Mutating a nanobody against a putative gamma-glutamylcyclotransferase

The target, a putative gamma-glutamylcyclotransferase from Ogataea (possibly one domain of it): MDGLSLFCYGPTVSPDVVFEVLDTDPDSSNLHIYKARLPDHKQVAVRNASYSAVIPHQGDYVDGLLVDGLSDQDLRHMDYFEGYEFASVPVKVQLLDPIDIRHGDHDGRTEINNTTFKAGLCYIWNDSYDRLEL

The starting nanobody, numbered sequentially along its chain: EVQLVESGGGLVQPGGSLRLSCAASGSIFRILTSAWYRQAPGKGRELVAGITYSGRTNYADSVKGRFTISRDNAKNTLYLQMNSLRPEDTAVYYCAFSRFYSVDDLDYAYWGQGTLVTVSS

Co-folded model of the target and the binder:
Amino acid sequence: MDGLSLFCYGPTVSPDVVFEVLDTDPDSSNLHIYKARLPDHKQVAVRNASYSAVIPHQGDYVDGLLVDGLSDQDLRHMDYFEGYEFASVPVKVQLLDPIDIRHGDHDGRTEINNTTFKAGLCYIWNDSYDRLEL
Amino acid sequence: EVQLVESGGGLVQPGGSLRLSCAASGSIFRILTSAWYRQAPGKGRELVAGITYSGRTNYADSVKGRFTISRDNAKNTLYLQMNSLRPEDTAVYYCAFSRFYSVDDLDYAYWGQGTLVTVSS
């Protein structure tokens, strides 16, 4: 079974939040988490909410975390957590640091001599833009 | 807007039981922590019990073994089962919800109006 990658964003995004939502023990997890950038998108506030949303927008970018190694069950948990307002779509993200921020992988042997991009999923706003503060 | 409404309070004899409910209206998906707090007359609010999205719980020492917090994420409803009630449990009970992973009452964004629990002979 192939592992899946998810780009996570938001004002409280962190490995702890990821593990809480997935109900996964951080100490026994095989997930890898990287600092990442999603190009050609922007993060906007949602009216009357304490959370934000991401929408496509050429020329902007969103910084966040790429979580690698998700199972199908993990994605079902994320679908439930994100609700109807968001839909997962394929994206490509740029790794900002090849080192997994959880494991302190400091070997520094990333073989990529230029910008590293990874395919993954991202939850994009899936409701009326009237609800956004553009 | 999110509104939280507590119910289930009332007058009960020592040793009795009550079940509190906290129903949420509005869009409250993506809640990471939920809690019950209580406030007795003349005292500050204190944490009674907390529960995370994944179901991990914590309790004040004074209620461990007697109270059980639970949450139905699909219905956005928080519960507190209170057994073996004592007069010192008399207080107004509040539910609180947060979109943040937190253990501090200052981080909770949404609070109910409260429901009174009176434990007396």
């Amino acid at each position: 079974m192939d592992g899946l990658s998810l780009f996570c964003y938001g004002p409280t995004v962190s490995p702890d939040v990821v593990f809480e939502v997935l109900d996964t023990d951080p100490d026994s997890s095989n997930l890898h988490i990287y600092k990442a950038r999603l190009p050609d998108h922007k993060q906007v506030a949602v009216r009357n909410a304490s959370y934000s949303a991401v929408i496509p927008h050429q020329g902007d970018y969103v910084d966040g975390l790429l979580v690698d190694g998700l199972s199908d069950q993990d994605l079902r948990h994320m679908d439930y957590f994100e609700g109807y307002e968001f839909a997962s779509v394929p994206v490509k993200v740029q790794l900002l640091d090849p080192i997994d921020i959880r494991h302190g992988d400091h070997d520094g042997r990333t073989e990529i001599n230029n910008t590293t991009f990874k395919a993954g999923l991202c939850y994009i706003w899936n409701d009326s833009y009237d609800r956004l503060e553009l | 807007e999110v509104q939280l409404v507590e119910s289930g309070g009332g007058l009960v004899q020592p040793g009795g039981s009550l079940r509190l409910s906290c129903a949420a209206s509005g869009s409250i998906f993506r809640i990471l922590t939920s809690a019950w707090y209580r406030q007795a007359p003349g005292k500050g609010r204190e944490l009674v019990a907390g529960i995370t999205y994944s179901g991990r719980t914590n309790y004040a020492d004074s209620v461990k073994g007697r109270f059980t917090i639970s949450r139905d994420n699909a219905k956005n409803t928080l519960y507190l089962q209170m057994n073996s009630l004592r007069p010192e449990d008399t207080a107004v009970y509040y539910c609180a919800f947060s979109r943040f992973y937190s253990v501090d009452d200052l981080d909770y964004a949404y609070w109910g109006q409260g429901t009174l629990v009176t434990v007396s002979s």

All structures are computed, and each change in binding reflects how a model rates the predicted interface, with nothing measured.

What does R56Q/R99S do to the starting nanobody, the first parent? Predicted binding is reduced. The mutations replace arginines in CDR2 and CDR3 with neutral polar residues. Neither design is reliably placed on the target, so contacts cannot explain the drop.

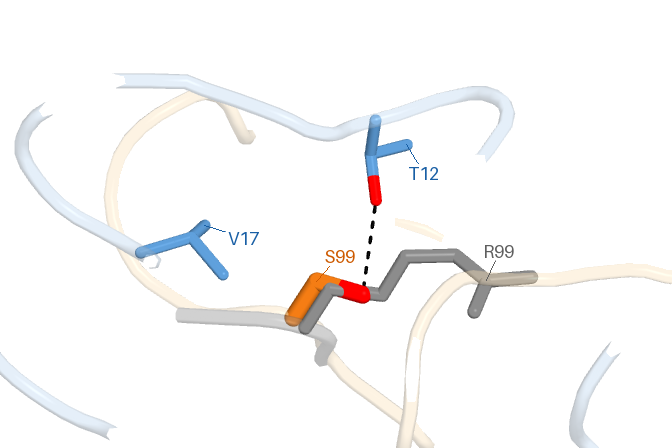
R99S near target Thr12 and Val17, with the old binder overlaid on the new pose, the old side chain gray, the new one orange and target residues blue. These views use one predicted model apiece and draw its polar contacts as dashes; the text follows the consensus of the predictions, so the two can differ.

How does F29K/L32V fare in CDR1? It scores below the parent. An aromatic ring gives way to a positive charge and a leucine is shortened, but the placement stays too uncertain to say which matters.

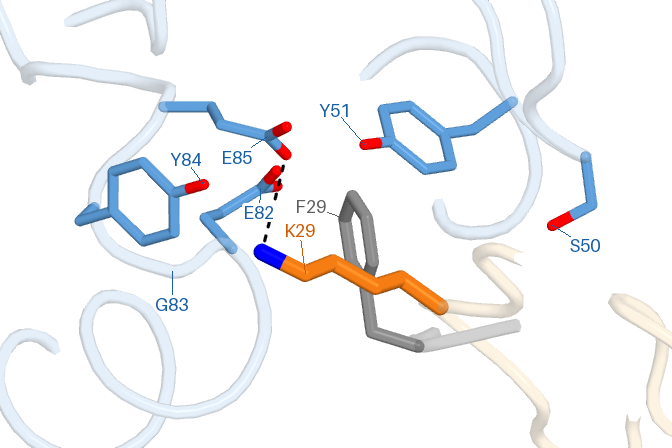
F29K near target Tyr51, Glu82 and Tyr84, with the old binder overlaid on the new pose.

What about R30S/S54H/F100R/Y101S, spread over all three CDRs? The set is predicted to be harmful. It moves a positive charge from CDR1 to CDR3, enlarges a CDR2 serine and strips rings from CDR3, with no dependable interface to interpret.

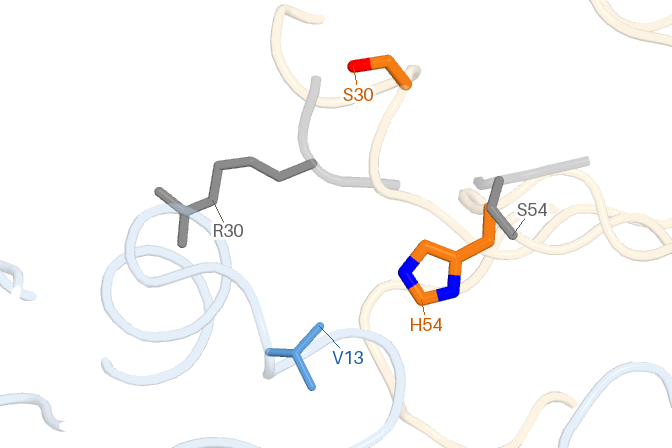
R30S/S54H near target Val13, with the old binder overlaid on the new pose.

What comes of T52H/Y53N in CDR2? Predicted binding is reduced. Histidine is bulkier than threonine and asparagine lacks tyrosine's broad ring, but the model cannot settle on a binding position before or after.

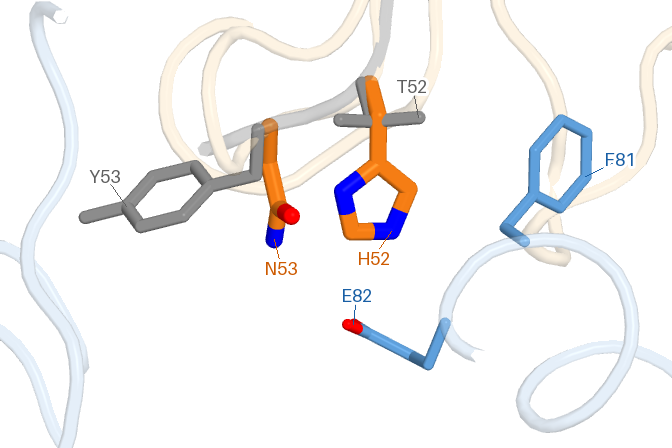
T52H/Y53N near target Phe81 and Glu82, with the old binder overlaid on the new pose.

How does F100I/Y101L in CDR3 compare? Predicted binding is greatly improved, and a well-defined complex appears. Binder Leu101 rests against Asp16, Val17 and Glu20 on a target helix, while Ile100 makes no lasting contact. Leucine plausibly suits the valine and the carbon stems of the acidic side chains, though this step cannot divide the credit. The variant becomes the parent.

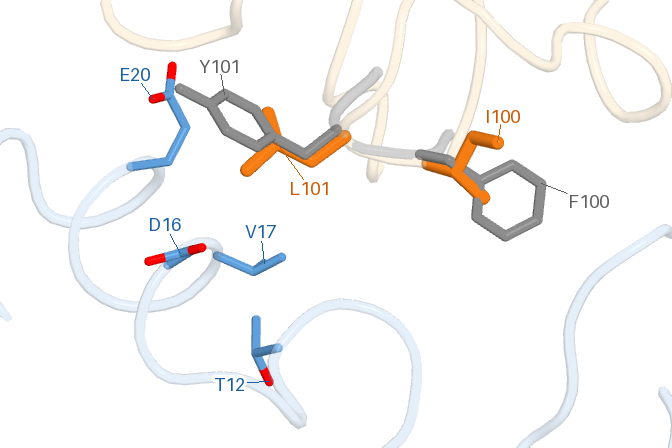
F100I/Y101L with target Asp16, Val17 and Glu20.

What happens with S27T/R30S in CDR1? The variant scores far below the parent and loses its defined placement. Binder Ser27 has no stable contact in the parent, but Arg30 lies against target Phe81, Glu82 and Phe86, with a salt bridge to Glu82 and a backbone hydrogen bond to Phe81. Serine lacks both its reach and its charge, the likelier explanation.

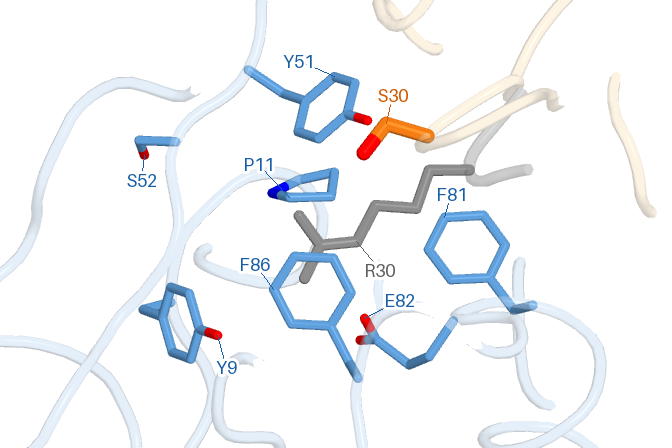
R30S overlaid on the parent's pose, with target Phe81, Glu82 and Phe86.

And R30N/I31L? This pair is predicted to be very harmful, leaving no reliable complex. Binder Ile31 only grazes target Phe81, so suspicion falls mainly on the loss of Arg30. Asparagine can form hydrogen bonds, but it is short and cannot make the salt bridge.

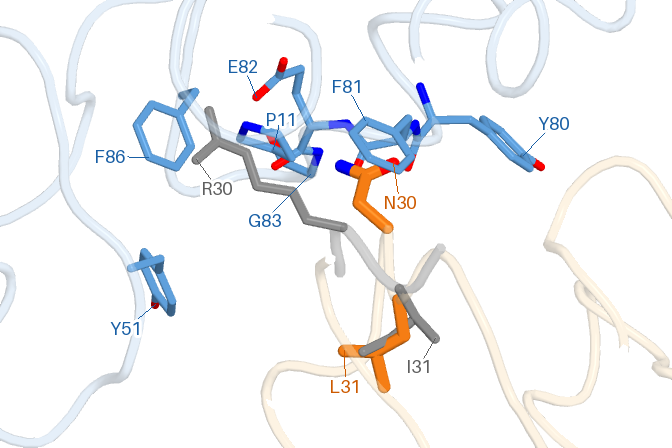
R30N/I31L overlaid on the parent's pose, with target Phe81, Glu82 and Phe86.

Where does T52F/Y53D lead? Predicted binding is sharply reduced, and the placement becomes uncertain. In the parent, binder Thr52 and the backbone of Tyr53 hydrogen-bond to target Glu20, and Tyr53 also meets target Val21 and Phe81. Phenylalanine has no hydroxyl to offer, and aspartate would put negative charge beside a glutamate and a hydrophobic patch. Either could be costly.

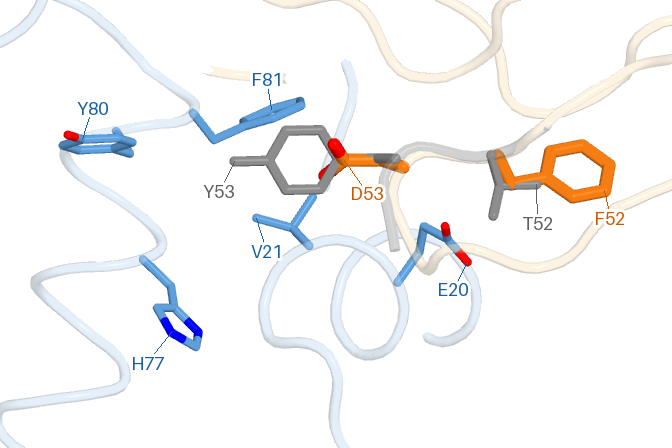
T52F/Y53D overlaid on the parent's pose, with target Glu20, Val21 and Phe81.

What is the effect of F29Y/S54A, in CDR1 and CDR2? It scores above the parent and is carried forward. Binder Tyr29 keeps the phenylalanine's contact with the target loop at Gly83 and Tyr84 but lets go of Glu82. Binder Ala54 retains the backbone hydrogen bond to target Glu20, losing the serine's side-chain bond to it and the contact with Asp23. These losses do not explain the gain, though they suggest the serine hydroxyl is dispensable.

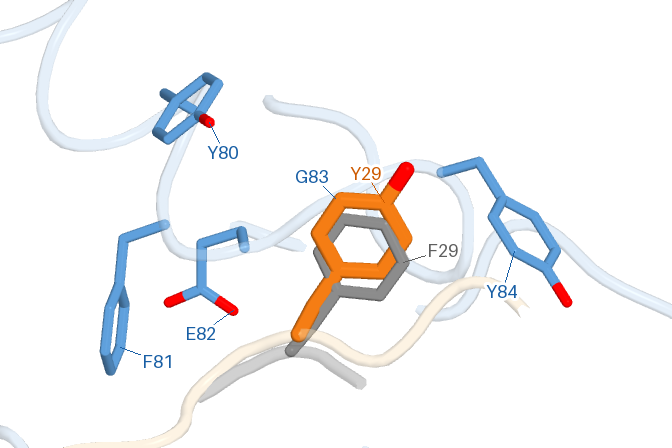
F29Y with target Glu82, Gly83 and Tyr84.

How does Y53M/L101E turn out? Predicted binding is heavily reduced, with no trustworthy arrangement left. Methionine replaces the binder ring lying against target Val21 and Phe81 with a flexible chain. Glutamate takes leucine's place beside target Asp16 and Glu20, where like charges probably repel.

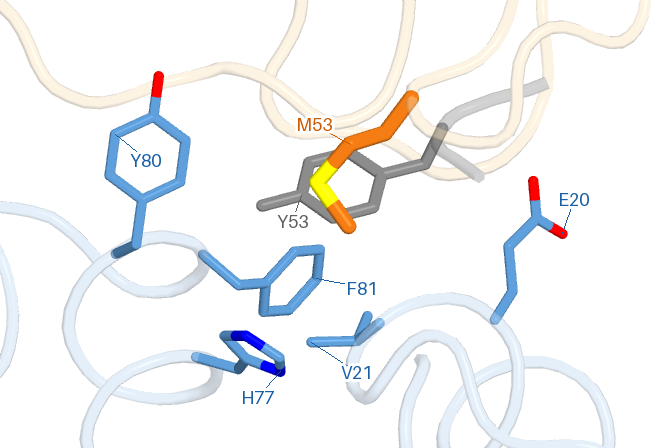
Y53M with target Glu20, Val21 and Phe81.

What does Y29H/L101K bring? The variant scores far below the parent, and its position is unresolved. Histidine offers target Gly83 and Tyr84 a smaller, more polar ring. Lysine might seem a match for target Asp16 and Glu20, but it gives up leucine's branched hydrophobic surface against Val17, which may matter more than charge.

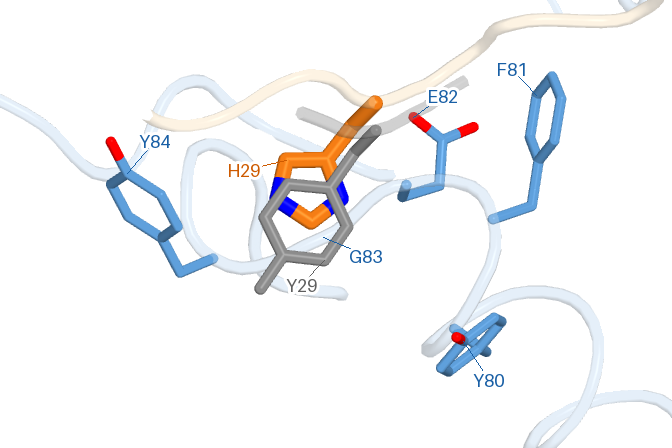
Y29H with target Gly83 and Tyr84.

What about Y29N/L32Y, both in CDR1? The pair is predicted to be strongly harmful, and the complex is no longer well defined. Asparagine removes the ring facing target Gly83 and Tyr84. Binder Leu32 touches target Val17 and Phe81, bridging two helices, and tyrosine may be too bulky there.

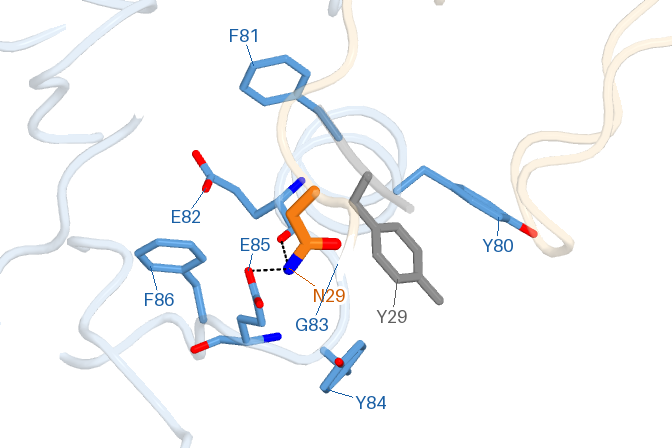
Y29N with target Gly83 and Tyr84.

How does I28T/Y29F/N58K/Y110M, touching all three CDRs, compare? Predicted binding is improved, making this the new parent. The restored binder Phe29 regains target Glu82 alongside Gly83 and Tyr84. The other mutated positions have no persistent target contact before or after, but they could act indirectly, so phenylalanine cannot take sole credit.

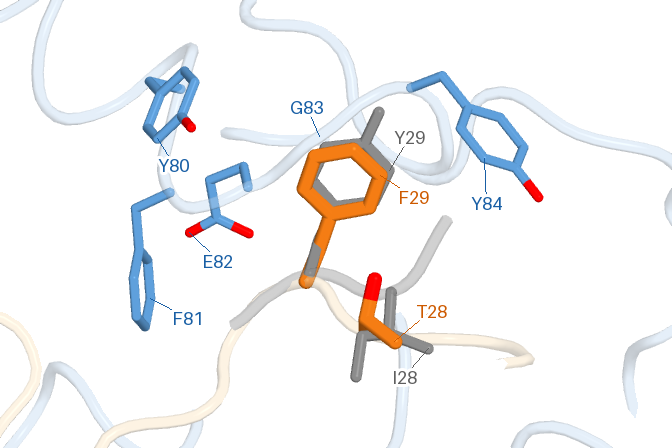
I28T/Y29F with target Glu82, Gly83 and Tyr84.

What follows from F29L/T33G/Y53F/L101I? It scores far below the parent, although the complex stays defined. Binder Leu29 swaps target Tyr84 for Glu85, and Gly33, like the threonine, has no steady partner. Binder Phe53 and Ile101 keep their predecessors' contacts, with Phe53 adding target Tyr80.

Elsewhere, binder Arg30 loses its salt bridge to target Glu85 and its packing with Tyr51 and Glu82, instead touching Pro11 and hydrogen-bonding to the Ser52 backbone. Binder Glu1 gains a backbone bond with target Asn48. The disturbance around Arg30 may explain the drop, but cannot be traced to one mutation.

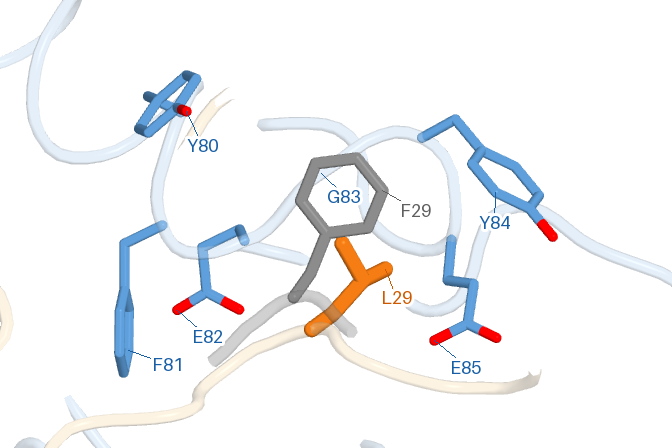
F29L with target Glu82, Gly83, Tyr84 and Glu85.

And L32M/G55P/R99V/L101Y? Predicted binding is greatly reduced, and the model no longer places the nanobody reliably. Both binder leucines around target Val17 change, with position 101 returning to its original tyrosine. Valine probably cannot reach target Tyr51 as Arg99 does, and proline may strain CDR2 where Gly55 brushes target Glu20.

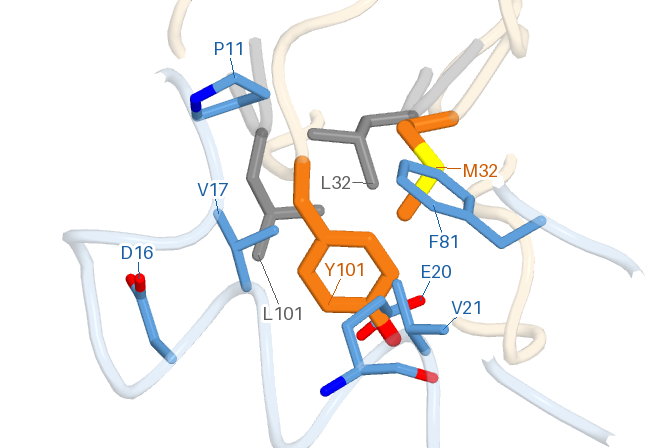
L32M/L101Y overlaid on the parent's pose, with target Val17, Glu20 and Phe81.

What does R30Y/T52Y/Y53L/R56D do? The set is predicted to be very harmful, with no settled complex. In this parent, binder Arg30 forms a salt bridge with target Glu85, hydrogen-bonds to Tyr51 and the backbones of Phe81 and Glu82, and touches Phe86. Tyrosine cannot supply that charge. CDR2 meanwhile loses the Tyr53 ring and Thr52, which bonds to target Glu20, and Arg56's salt bridge to that glutamate gives way to likely repulsion.

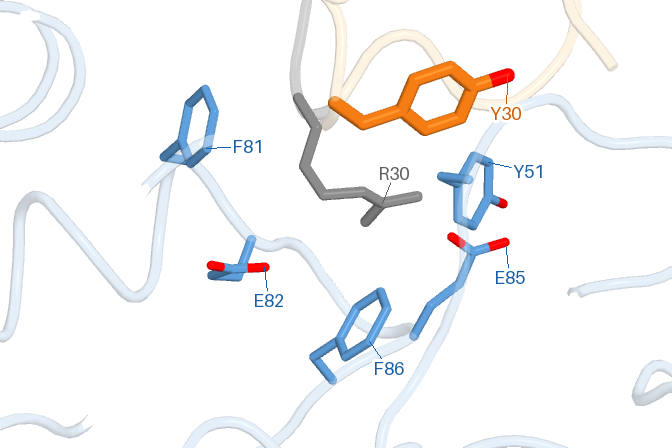
R30Y overlaid on the parent's pose, with target Tyr51, Phe81, Glu82 and Glu85.

How does R30L/A54Y fare? It scores far below the parent and has no dependable placement. Leucine keeps some of binder Arg30's hydrophobic surface but none of its side-chain polar bonds. Tyrosine may also crowd target Glu20 and Asp23, which binder Ala54 touches in this parent.

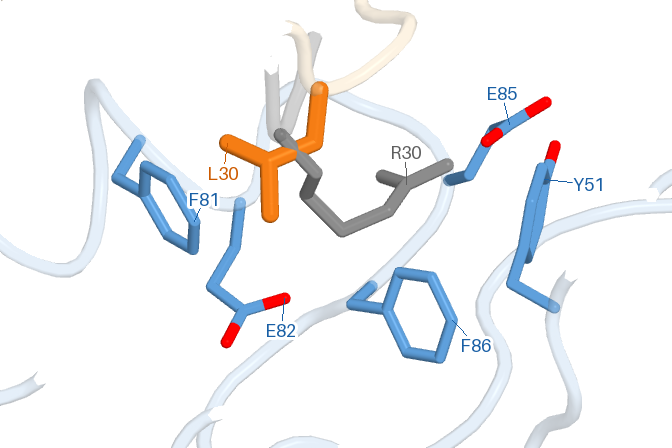
R30L overlaid on the parent's pose, with target Tyr51, Phe81, Glu85 and Phe86.

What comes of F29V/R30K/L32E/R99Y? Predicted binding is steeply reduced, and the interface becomes uncertain. Lysine preserves the charge at binder position 30 but lacks arginine's flat, hydrogen-bonding head. Valine removes the ring beside target Tyr84, glutamate brings charge to target Val17 and Phe81, and tyrosine replaces the arginine against target Tyr51. Their effects cannot be separated.

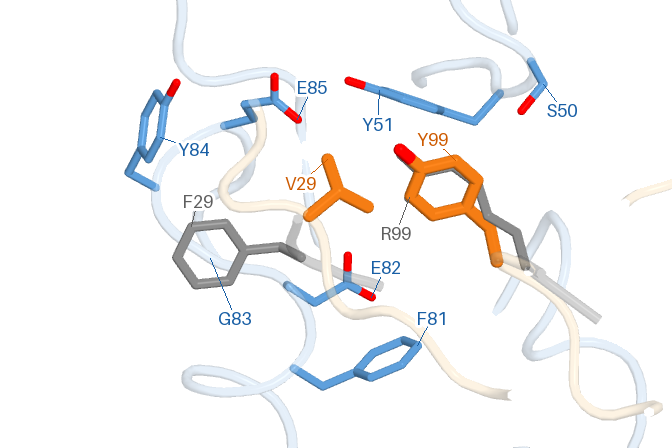
F29V/R99Y overlaid on the parent's pose, with target Tyr51, Gly83 and Tyr84.

The best design overall carries I28T/S54A/N58K/F100I/Y101L/Y110M and scores far above the start, with a confidently predicted interface.

Its sequence is: EVQLVESGGGLVQPGGSLRLSCAASGSTFRILTSAWYRQAPGKGRELVAGITYAGRTKYADSVKGRFTISRDNAKNTLYLQMNSLRPEDTAVYYCAFSRILSVDDLDYAMWGQGTLVTVSS

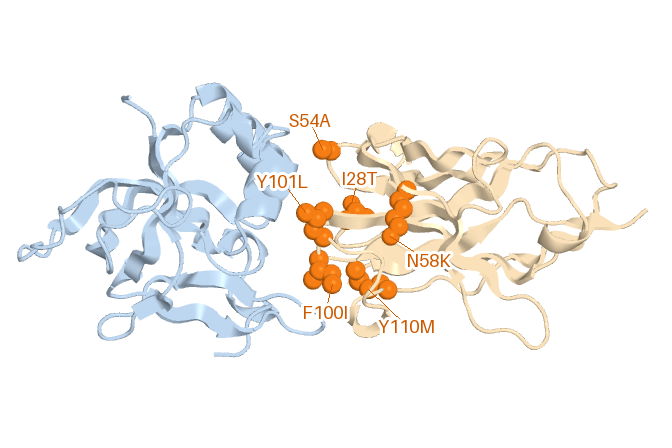
The final complex, with the target pale blue, the binder pale orange and side chains that differ from the start as orange spheres.

What does this target want from a binder? The predictions favor leucines at binder positions 32 and 101 around target Val17, and an aromatic residue at 53 against target Val21 and Phe81. They favor arginine at 30, which combines contact with the target's Tyr51, Phe81 and Phe86 rings, hydrogen bonds and a salt bridge to Glu85. Beside it, phenylalanine or tyrosine at 29 suits the target's Gly83 and Tyr84 loop.

Target Glu20 is met by the binder's Thr52 hydroxyl, the backbone of positions 53 and 54, and the charge of Arg56, with a small side chain favored at 54. In the final model, binder Arg99 also leans on target Tyr51, and Ser27 hydrogen-bonds to target Tyr51 and Glu85.

The predictions disfavor replacing binder Arg30, removing the rings at 29 or 53, adding bulk at 52 or 54, putting charge at 32 or 101, and bringing acidic residues near target Glu20. Because the mutations always come in groups, each preference is an inference from combined changes.